# Reading a Binder Interface by Substitution

The target is a 4'-phosphopantetheinyl transferase domain-containing protein from Streptomyces.

Target sequence: MSAPPHVLSELTAVLDPMERERGERALPEGRARSRIAHGAARLILGAYLGAPPERLRYTYGRWGKPALHGHPELCFNLSHSGGLALLAVASQRALGIDVERLPHPADRAVRKAERWFPAEEAAYVRAARDSDDAAARFTALWTRKEAWVKAAGGRMVQGLRLPVGPGPRDGDAVRDPEGRVPGRWSLTGVPVGDGYAAALAVAAEPGERPVRLEVRRWRRSGT

Starting binder sequence: MSDDELYRRVYDALREEFDDEEIAVFDMAFDKASGADHDLSDVDPDELLRVMLEANEDSPEFTEESARRFLRAYARGLGVDVPD

Computed backbone of the complex, before any changes:
Amino acid sequence: MSAPPHVLSELTAVLDPMERERGERALPEGRARSRIAHGAARLILGAYLGAPPERLRYTYGRWGKPALHGHPELCFNLSHSGGLALLAVASQRALGIDVERLPHPADRAVRKAERWFPAEEAAYVRAARDSDDAAARFTALWTRKEAWVKAAGGRMVQGLRLPVGPGPRDGDAVRDPEGRVPGRWSLTGVPVGDGYAAALAVAAEPGERPVRLEVRRWRRSGT
Amino acid sequence: MSDDELYRRVYDALREEFDDEEIAVFDMAFDKASGADHDLSDVDPDELLRVMLEANEDSPEFTEESARRFLRAYARGLGVDVPD
Repeated sequence: MSAPPHVLSELTAVLDPMERERGERALPEGRARSRIAHGAARLILGAYLGAPPERLRYTYGRWGKPALHGHPELCFNLSHSGGLALLAVASQRALGIDVERLPHPADRAVRKAERWFPAEEAAYVRAARDSDDAAARFTALWTRKEAWVKAAGGRMVQGLRLPVGPGPRDGDAVRDPEGRVPGRWSLTGVPVGDGYAAALAVAAEPGERPVRLEVRRWRRSGT
Repeated sequence: MSDDELYRRVYDALREEFDDEEIAVFDMAFDKASGADHDLSDVDPDELLRVMLEANEDSPEFTEESARRFLRAYARGLGVDVPD
């Protein structure tokens, strides 16, 4: 994830002090990635609200999930990994999104799933054709758990045992059978191309319309 | 040493400091930061720490202190010294 110097400067200029401080703790490349992702998110959200991006204010949940101050009707969540950033936006429906660059393939994916995930999910990872497939299967399950936990405003330690499988599937509403993470959620894989896995979780209370996923690419004009 | 034995030693060292759920979260953060360098032989420990903090900037479990504890325990399992 990179941008011309004038674009990076423009994206940095719309950040609040907390977002700037966050970037300052990173190595230079990580600082640029953080500024691009968070700056682009503000531009997109500002466009949705018809408001200057630098004037958007965030509040933060107990575990750091940002929300728009004064605009509870517009829910959003940002995730970035490697060279990819995703911003999910919905009207009046809590959501979480997670993207992960696939880890290097090794038998670690099967071992990790067998140690930490429900048995059906571990079996799914173990049934992989090769180590690349095992890594992809593990990461697909992981991103669904992360998206779910983020949608609920929680922490990933709550998510390891959340049943998101045995394999990825879209559309069905799920809930935590043990009640550790409240609510009903729709889990959907997000098509992000080779080398990444991504998932979206959206609140799916009874009577709400089915979730429809629309994927758009964001570009800075003239880039 | 086989990859299975090395993993076991690393996991045993991590279990001295962390529970299974913490290990799972921190191991994922480490994989994001380290790439394929499981032996830490060619890595700058401070650079690795900063990449781990960036990758998990929104995670309340992952502080500079807990990240350093994780890296030290990981290195202990490998039999490698990590400055800091």

Every structure and every binding effect here is a computed estimate from models; none has been tested in the laboratory.

## The middle of helix 2

Q: What would you expect if M28I and D31S, both on the binder's helix 2, were applied to the reference, meaning the best design so far?

A: Expect roughly unchanged binding; the reference stays as it was. Binder M28 packs against target F138 and W142, and I28 does the same. D31 forms salt bridges with target R108 and K112, while S31 hydrogen-bonds to D107 and K112. Serine probably offsets the lost charge attraction with these polar contacts.

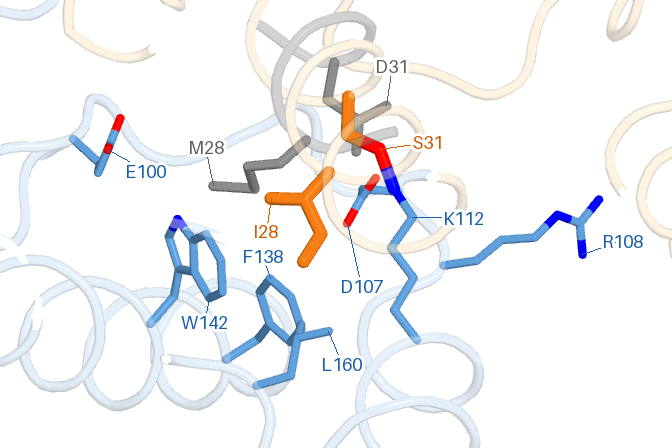
Binder M28I and D31S, with the old side chains in gray, the new ones in orange and target residues including F138, W142, R108 and K112 in blue. The close-ups each come from a single predicted structure, whose polar contacts are dashed; the text counts only contacts that most of the models share.

Q: Predict the direction in which D31E, alone on helix 2, shifts affinity for the target.

A: Neither direction; affinity is likely unchanged, and D31 stays in the reference. The acid keeps its salt bridge with target K112 but loses the one with R108. Since the negative charge is retained, one surviving ion pair may be enough here.

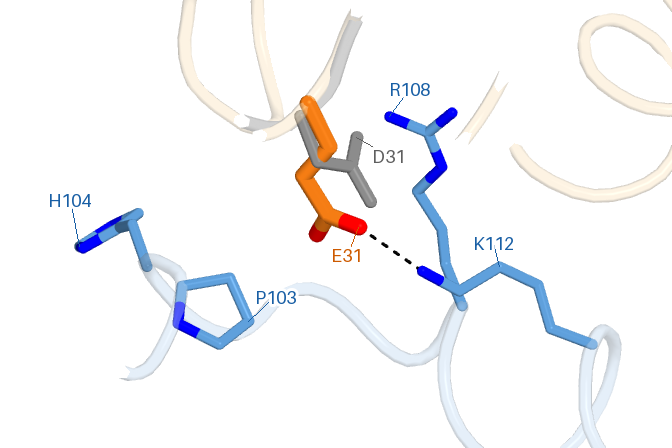
Binder D31E beside target R108 and K112.

## Helix 1 facing R115

Q: Can the R15E variant, changed only on helix 1, out-bind the reference?

A: Yes, it is predicted to, and E15 is carried forward. R15 has no steady partner on the target, whereas E15 forms a salt bridge with target R115. Binder D20 also gains a hydrogen bond to W116, though Y11 gives up its hydrogen bond to R115. The likely reason is charge: an acid attracts an arginine, and another arginine does not.

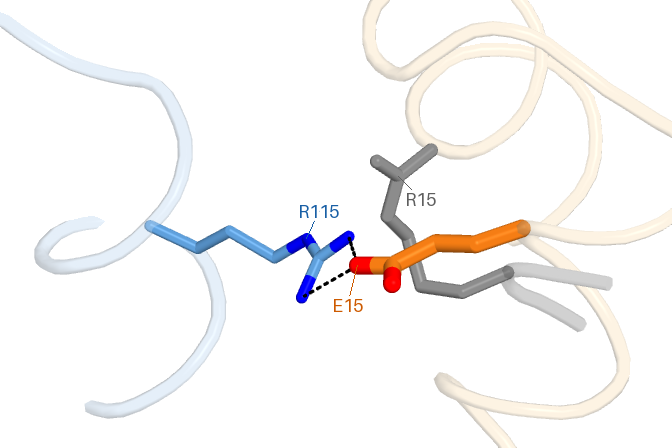
Binder R15E beside target R115.

## Helix 2 between W116 and F138

Q: What would you expect if I23V and D31S, both on helix 2, were applied to the new reference?

A: Expect roughly unchanged binding, so neither substitution is kept. V23 still packs on target W116, as I23 does, and S31 replaces the salt bridge to K112 with a hydrogen bond. Nearby, D20 loses its salt bridge with R115 and one of its hydrogen bonds to W116, while E21 gains a salt bridge with R155 and D27 a hydrogen bond to W116. These gains and losses plausibly cancel.

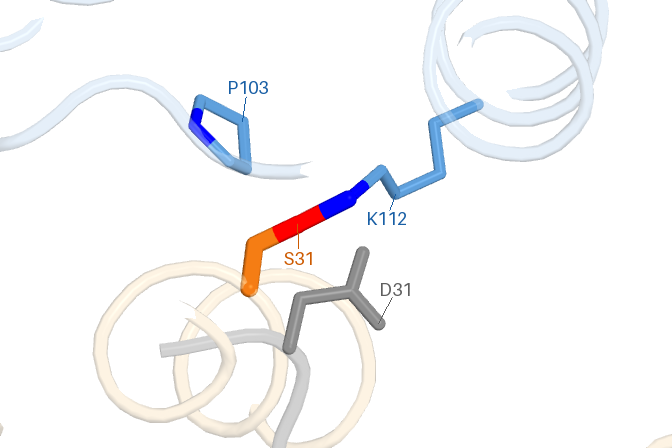
Binder D31S beside target P103 and K112.

Q: Predict the direction in which M28F and D31S on helix 2, with F62M in the C-terminal loop, shift affinity.

A: Upward; affinity likely rises, and all three substitutions join the reference. F28 keeps the packing on target F138 and W142 and adds contact with E100. S31 again trades a salt bridge with K112 for a hydrogen bond, and residue 62 has no steady contact before or after. The side chain of E61 also gains hydrogen bonds to the backbone of M156 and V157. A flat aromatic ring probably suits this aromatic patch, but the three changes are not separated.

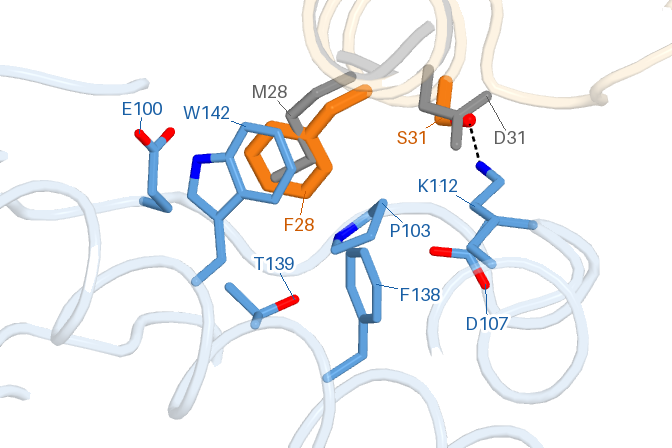
Binder M28F and D31S near target E100, K112, F138 and W142.

## Helices 1 and 2 together

Q: Can a variant with E15W on helix 1 and V25L on helix 2 out-bind the reference?

A: No, it falls far short in the prediction, and the reference stands. W15 still packs on target R115, but the salt bridge made by E15 is gone. L25 packs on M156 just as V25 does. D20 also loses both hydrogen bonds to W116. Losing the negative charge beside R115 is a plausible cause, though V25L cannot be cleared.

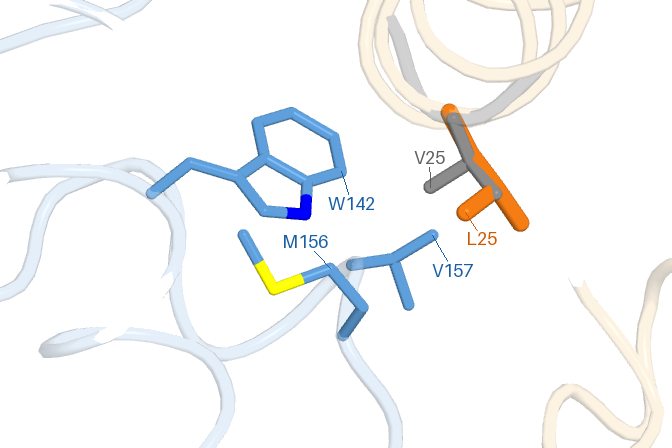
Binder V25L beside target W142, M156 and V157.

## All three helices

Q: What would you expect if D4Q on helix 1, A24H on helix 2 and E54Q on helix 3 were applied together?

A: Expect much weaker binding, likely; none of the three is kept. In the reference, D4 pairs with target R111, A24 packs on W116 and L160, and E54 pairs with R33 while packing on A26 and G30. The model of the variant is too uncertain to show what replaces these contacts. Two acids become neutral and a small residue becomes bulky, any of which could hurt.

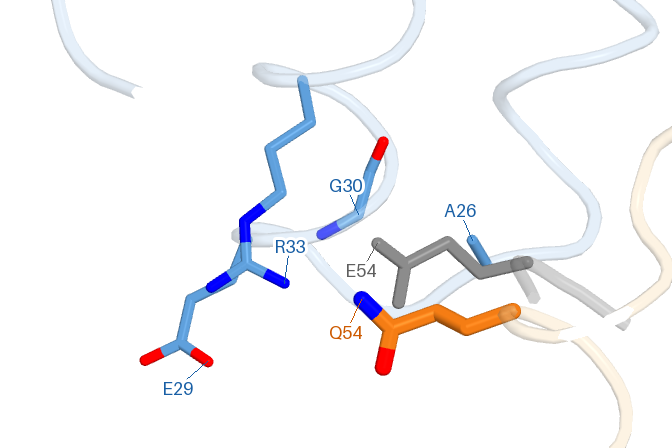
Binder E54Q near target A26, G30 and R33.

## The arginine-lined edge

Q: Predict the direction in which Y7F on helix 1 and E57R in the loop after helix 3 shift affinity.

A: Downward; affinity likely drops, and the reference is unchanged. F7 keeps its packing on target R108 but loses R111. E57 forms a salt bridge with target R22 and hydrogen bonds to target S34, H38 and H80. R57 hydrogen-bonds to the backbone of R22 instead, placing two positive charges close together. That repulsion is a likely contributor, though the pair is tested only jointly.

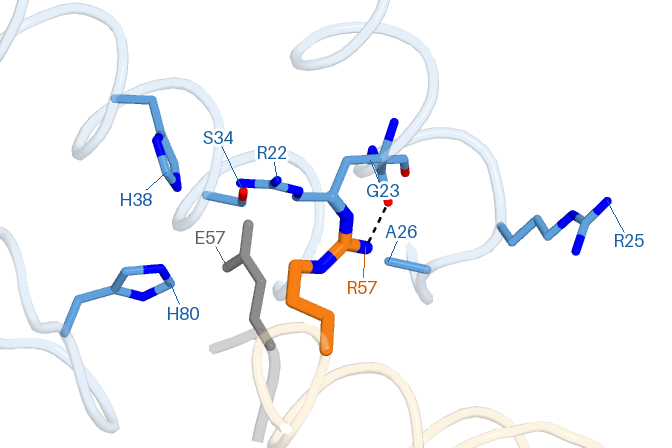
Binder E57R near target R22, S34, H38 and H80.

Q: Can a variant with Y7F and E17K on helix 1 and E54R on helix 3 out-bind the reference?

A: No, it is predicted to fall short, and nothing is carried forward. F7 again loses contact with target R111, and residue 17 has no steady contact in either form. R54 still packs on A26 and G30, but the salt bridge with R33 gives way to two like charges side by side. Charge reversal is again a reasonable suspect, not an isolated cause.

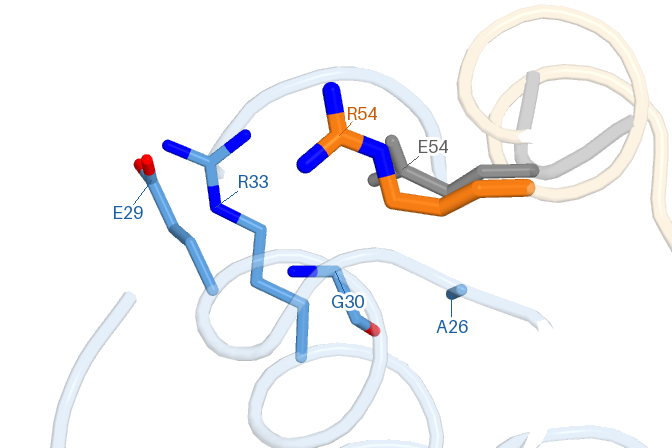
Binder E54R near target A26, G30 and R33.

## Helix 2 and its flanking loops

Q: What would you expect if D27Y on helix 2 were combined with H38W and P60L in the loops?

A: Expect much weaker binding, probably; the reference stays. D27 forms a salt bridge with target K112, which Y27 replaces with packing on K112 and W116. L60 keeps its contact with W63 but loses R155, and residue 38 lacks a steady contact either way. An uncharged ring cannot replace the acid's attraction to lysine, which may explain part of the drop.

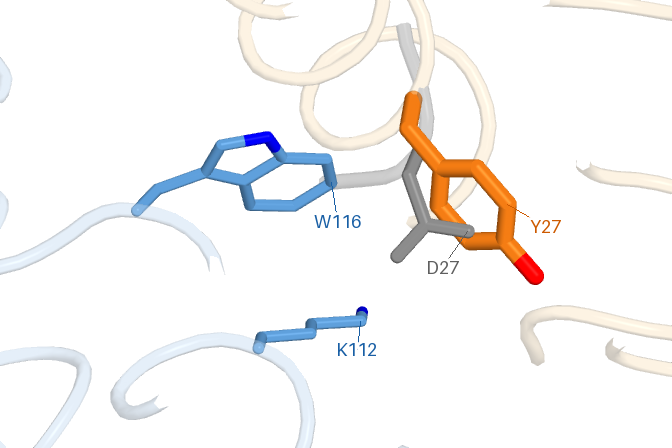
Binder D27Y beside target K112 and W116.

Q: Predict the direction in which Y7A on helix 1, with A24G and S31A on helix 2, shifts affinity.

A: Neither direction; affinity is likely unchanged, and the three substitutions are set aside. A7 makes only slight contact with target R108, G24 only grazes W116, W142 and L160, and A31 loses the hydrogen bond to K112. Elsewhere, D20 gains a salt bridge with R161 and V25 packs on V157. Those gains may compensate for the trimmed side chains.

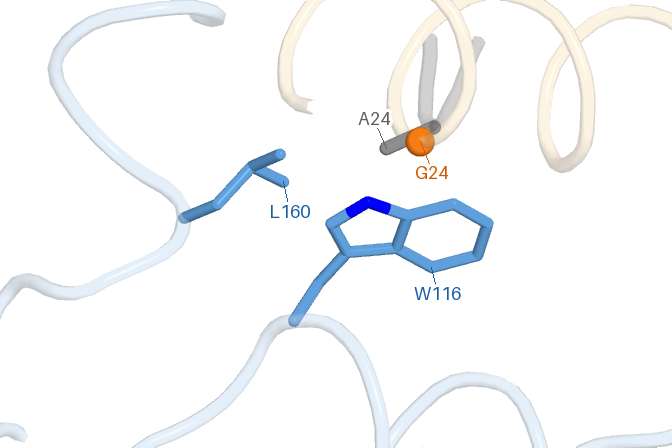
Binder A24G beside target W116 and L160.

Q: Can a variant with V25Q on helix 2, H38W in the following loop and L53E on helix 3 out-bind the reference?

A: No, it falls far short by prediction, and the reference holds. V25 packs on target M156, while Q25 touches V157 instead. W38 brushes R108, and residue 53 has no steady contact before or after. The whole binder shifts, and D20 loses its hydrogen bonds to W116. Polar glutamine probably suits this greasy spot poorly, but the shift blurs any single cause.

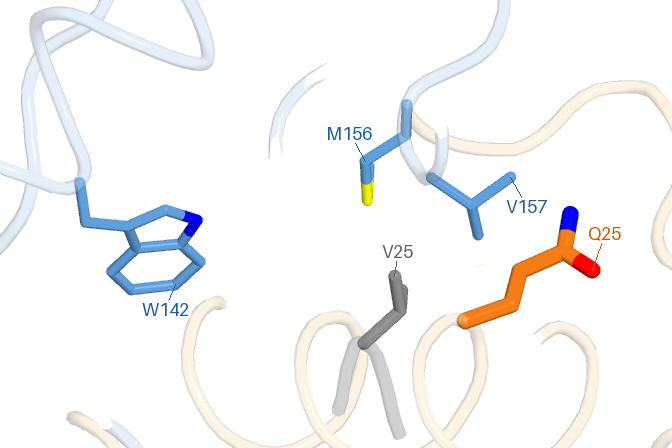
Binder V25Q near target W142, M156 and V157.

## The start of helix 2

Q: What would you expect if D20K on helix 2 and R50V on helix 3 were applied to the reference?

A: Expect much weaker binding, likely; neither is kept. D20 forms a salt bridge with target R115 and hydrogen bonds to W116, but K20 makes only faint contact with either. V50 moves its packing from L27 to A26. The salt bridges from E54 to R33 and from D58 to R22 also disappear. Placing lysine near an arginine likely hurts, though R50V may contribute.

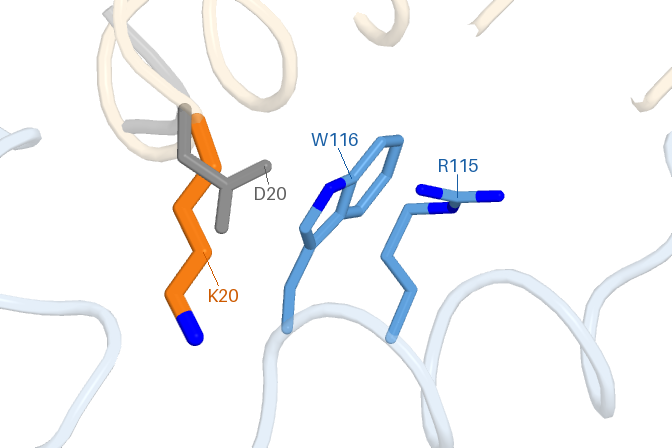
Binder D20K beside target R115 and W116.

Q: Predict the direction in which E21D, alone on helix 2, shifts affinity.

A: Neither direction; affinity is likely unchanged, and E21 remains. Both side chains pack on target V157 and L160. The acid is one carbon shorter but keeps its charge and its neighbors, which fits the flat result.

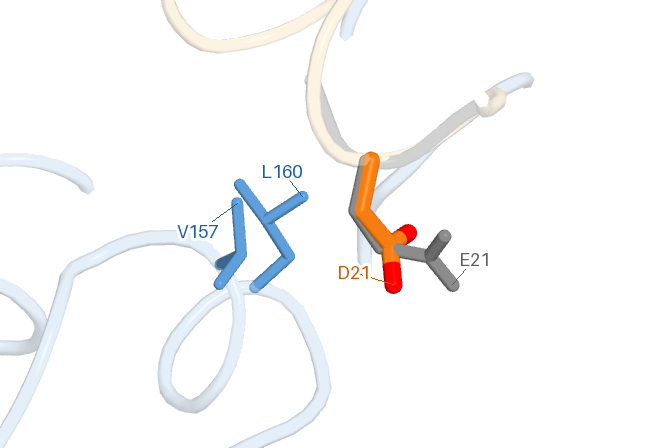
Binder E21D beside target V157 and L160.

## Behind the contact surface

Q: Can a variant with A29G on helix 2 and P45I on helix 3 out-bind the reference?

A: Yes, it is predicted to, and both substitutions are carried forward. Neither position has a steady target contact before or after. V25 gains packing on target V157, while S31 loses its hydrogen bond to K112. The contacts do not clearly explain the gain, nor show which substitution matters.

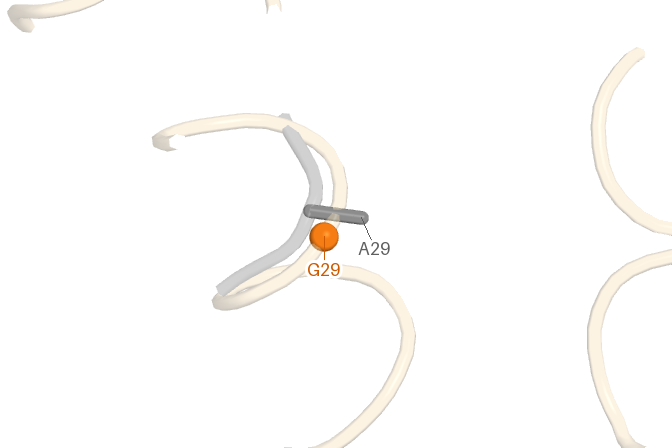
Binder A29G, with no target residue close enough to be drawn.

## The complete design

This last variant is the best overall, with a large predicted improvement over the start. It carries R15E, M28F, D31S, A29G, P45I and F62M.

Final binder sequence: MSDDELYRRVYDALEEEFDDEEIAVFDFGFSKASGADHDLSDVDIDELLRVMLEANEDSPEMTEESARRFLRAYARGLGVDVPD

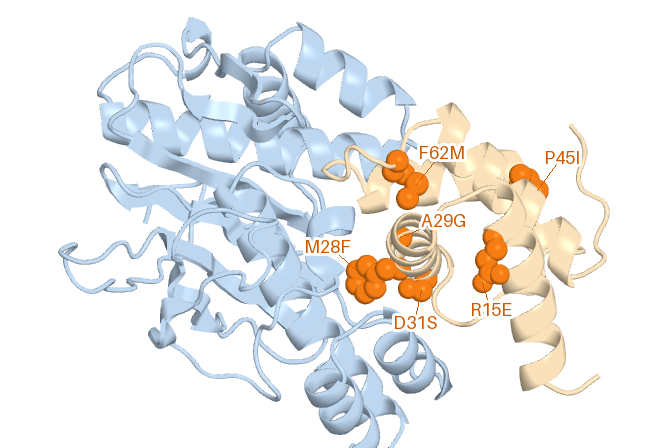
The whole final complex, with the target in pale blue, the binder in pale orange and the side chains that differ from the start as orange spheres.

## What this target wants from a binder

The predictions favor acids facing the target's many basic residues. E15 against R115 is the clearest case, because R15E helps on its own. D20 near R115 and W116, D27 near K112, E54 near R33 and E57 near R22 fit the same pattern, although their replacements are always tested in company. Basic side chains at 20, 54 and 57 are best avoided.

Between these charges, the target offers greasy and aromatic surface. Phenylalanine at 28 looks favorable against F138 and W142, and a small nonpolar residue at 24 suits W116 and L160. Valine at 25 is the safer choice, since both rounds that change it are predicted to bind far worse, but other substitutions accompany it each time.

Some positions look forgiving. Residue 31 tolerates aspartate, glutamate or serine, and residue 21 accepts either acid. Y7 remains unsettled: phenylalanine appears in two weaker variants, yet alanine appears in one that holds level. Finally, residues 29 and 45 are a reminder that a predicted gain can come from positions that never touch the target.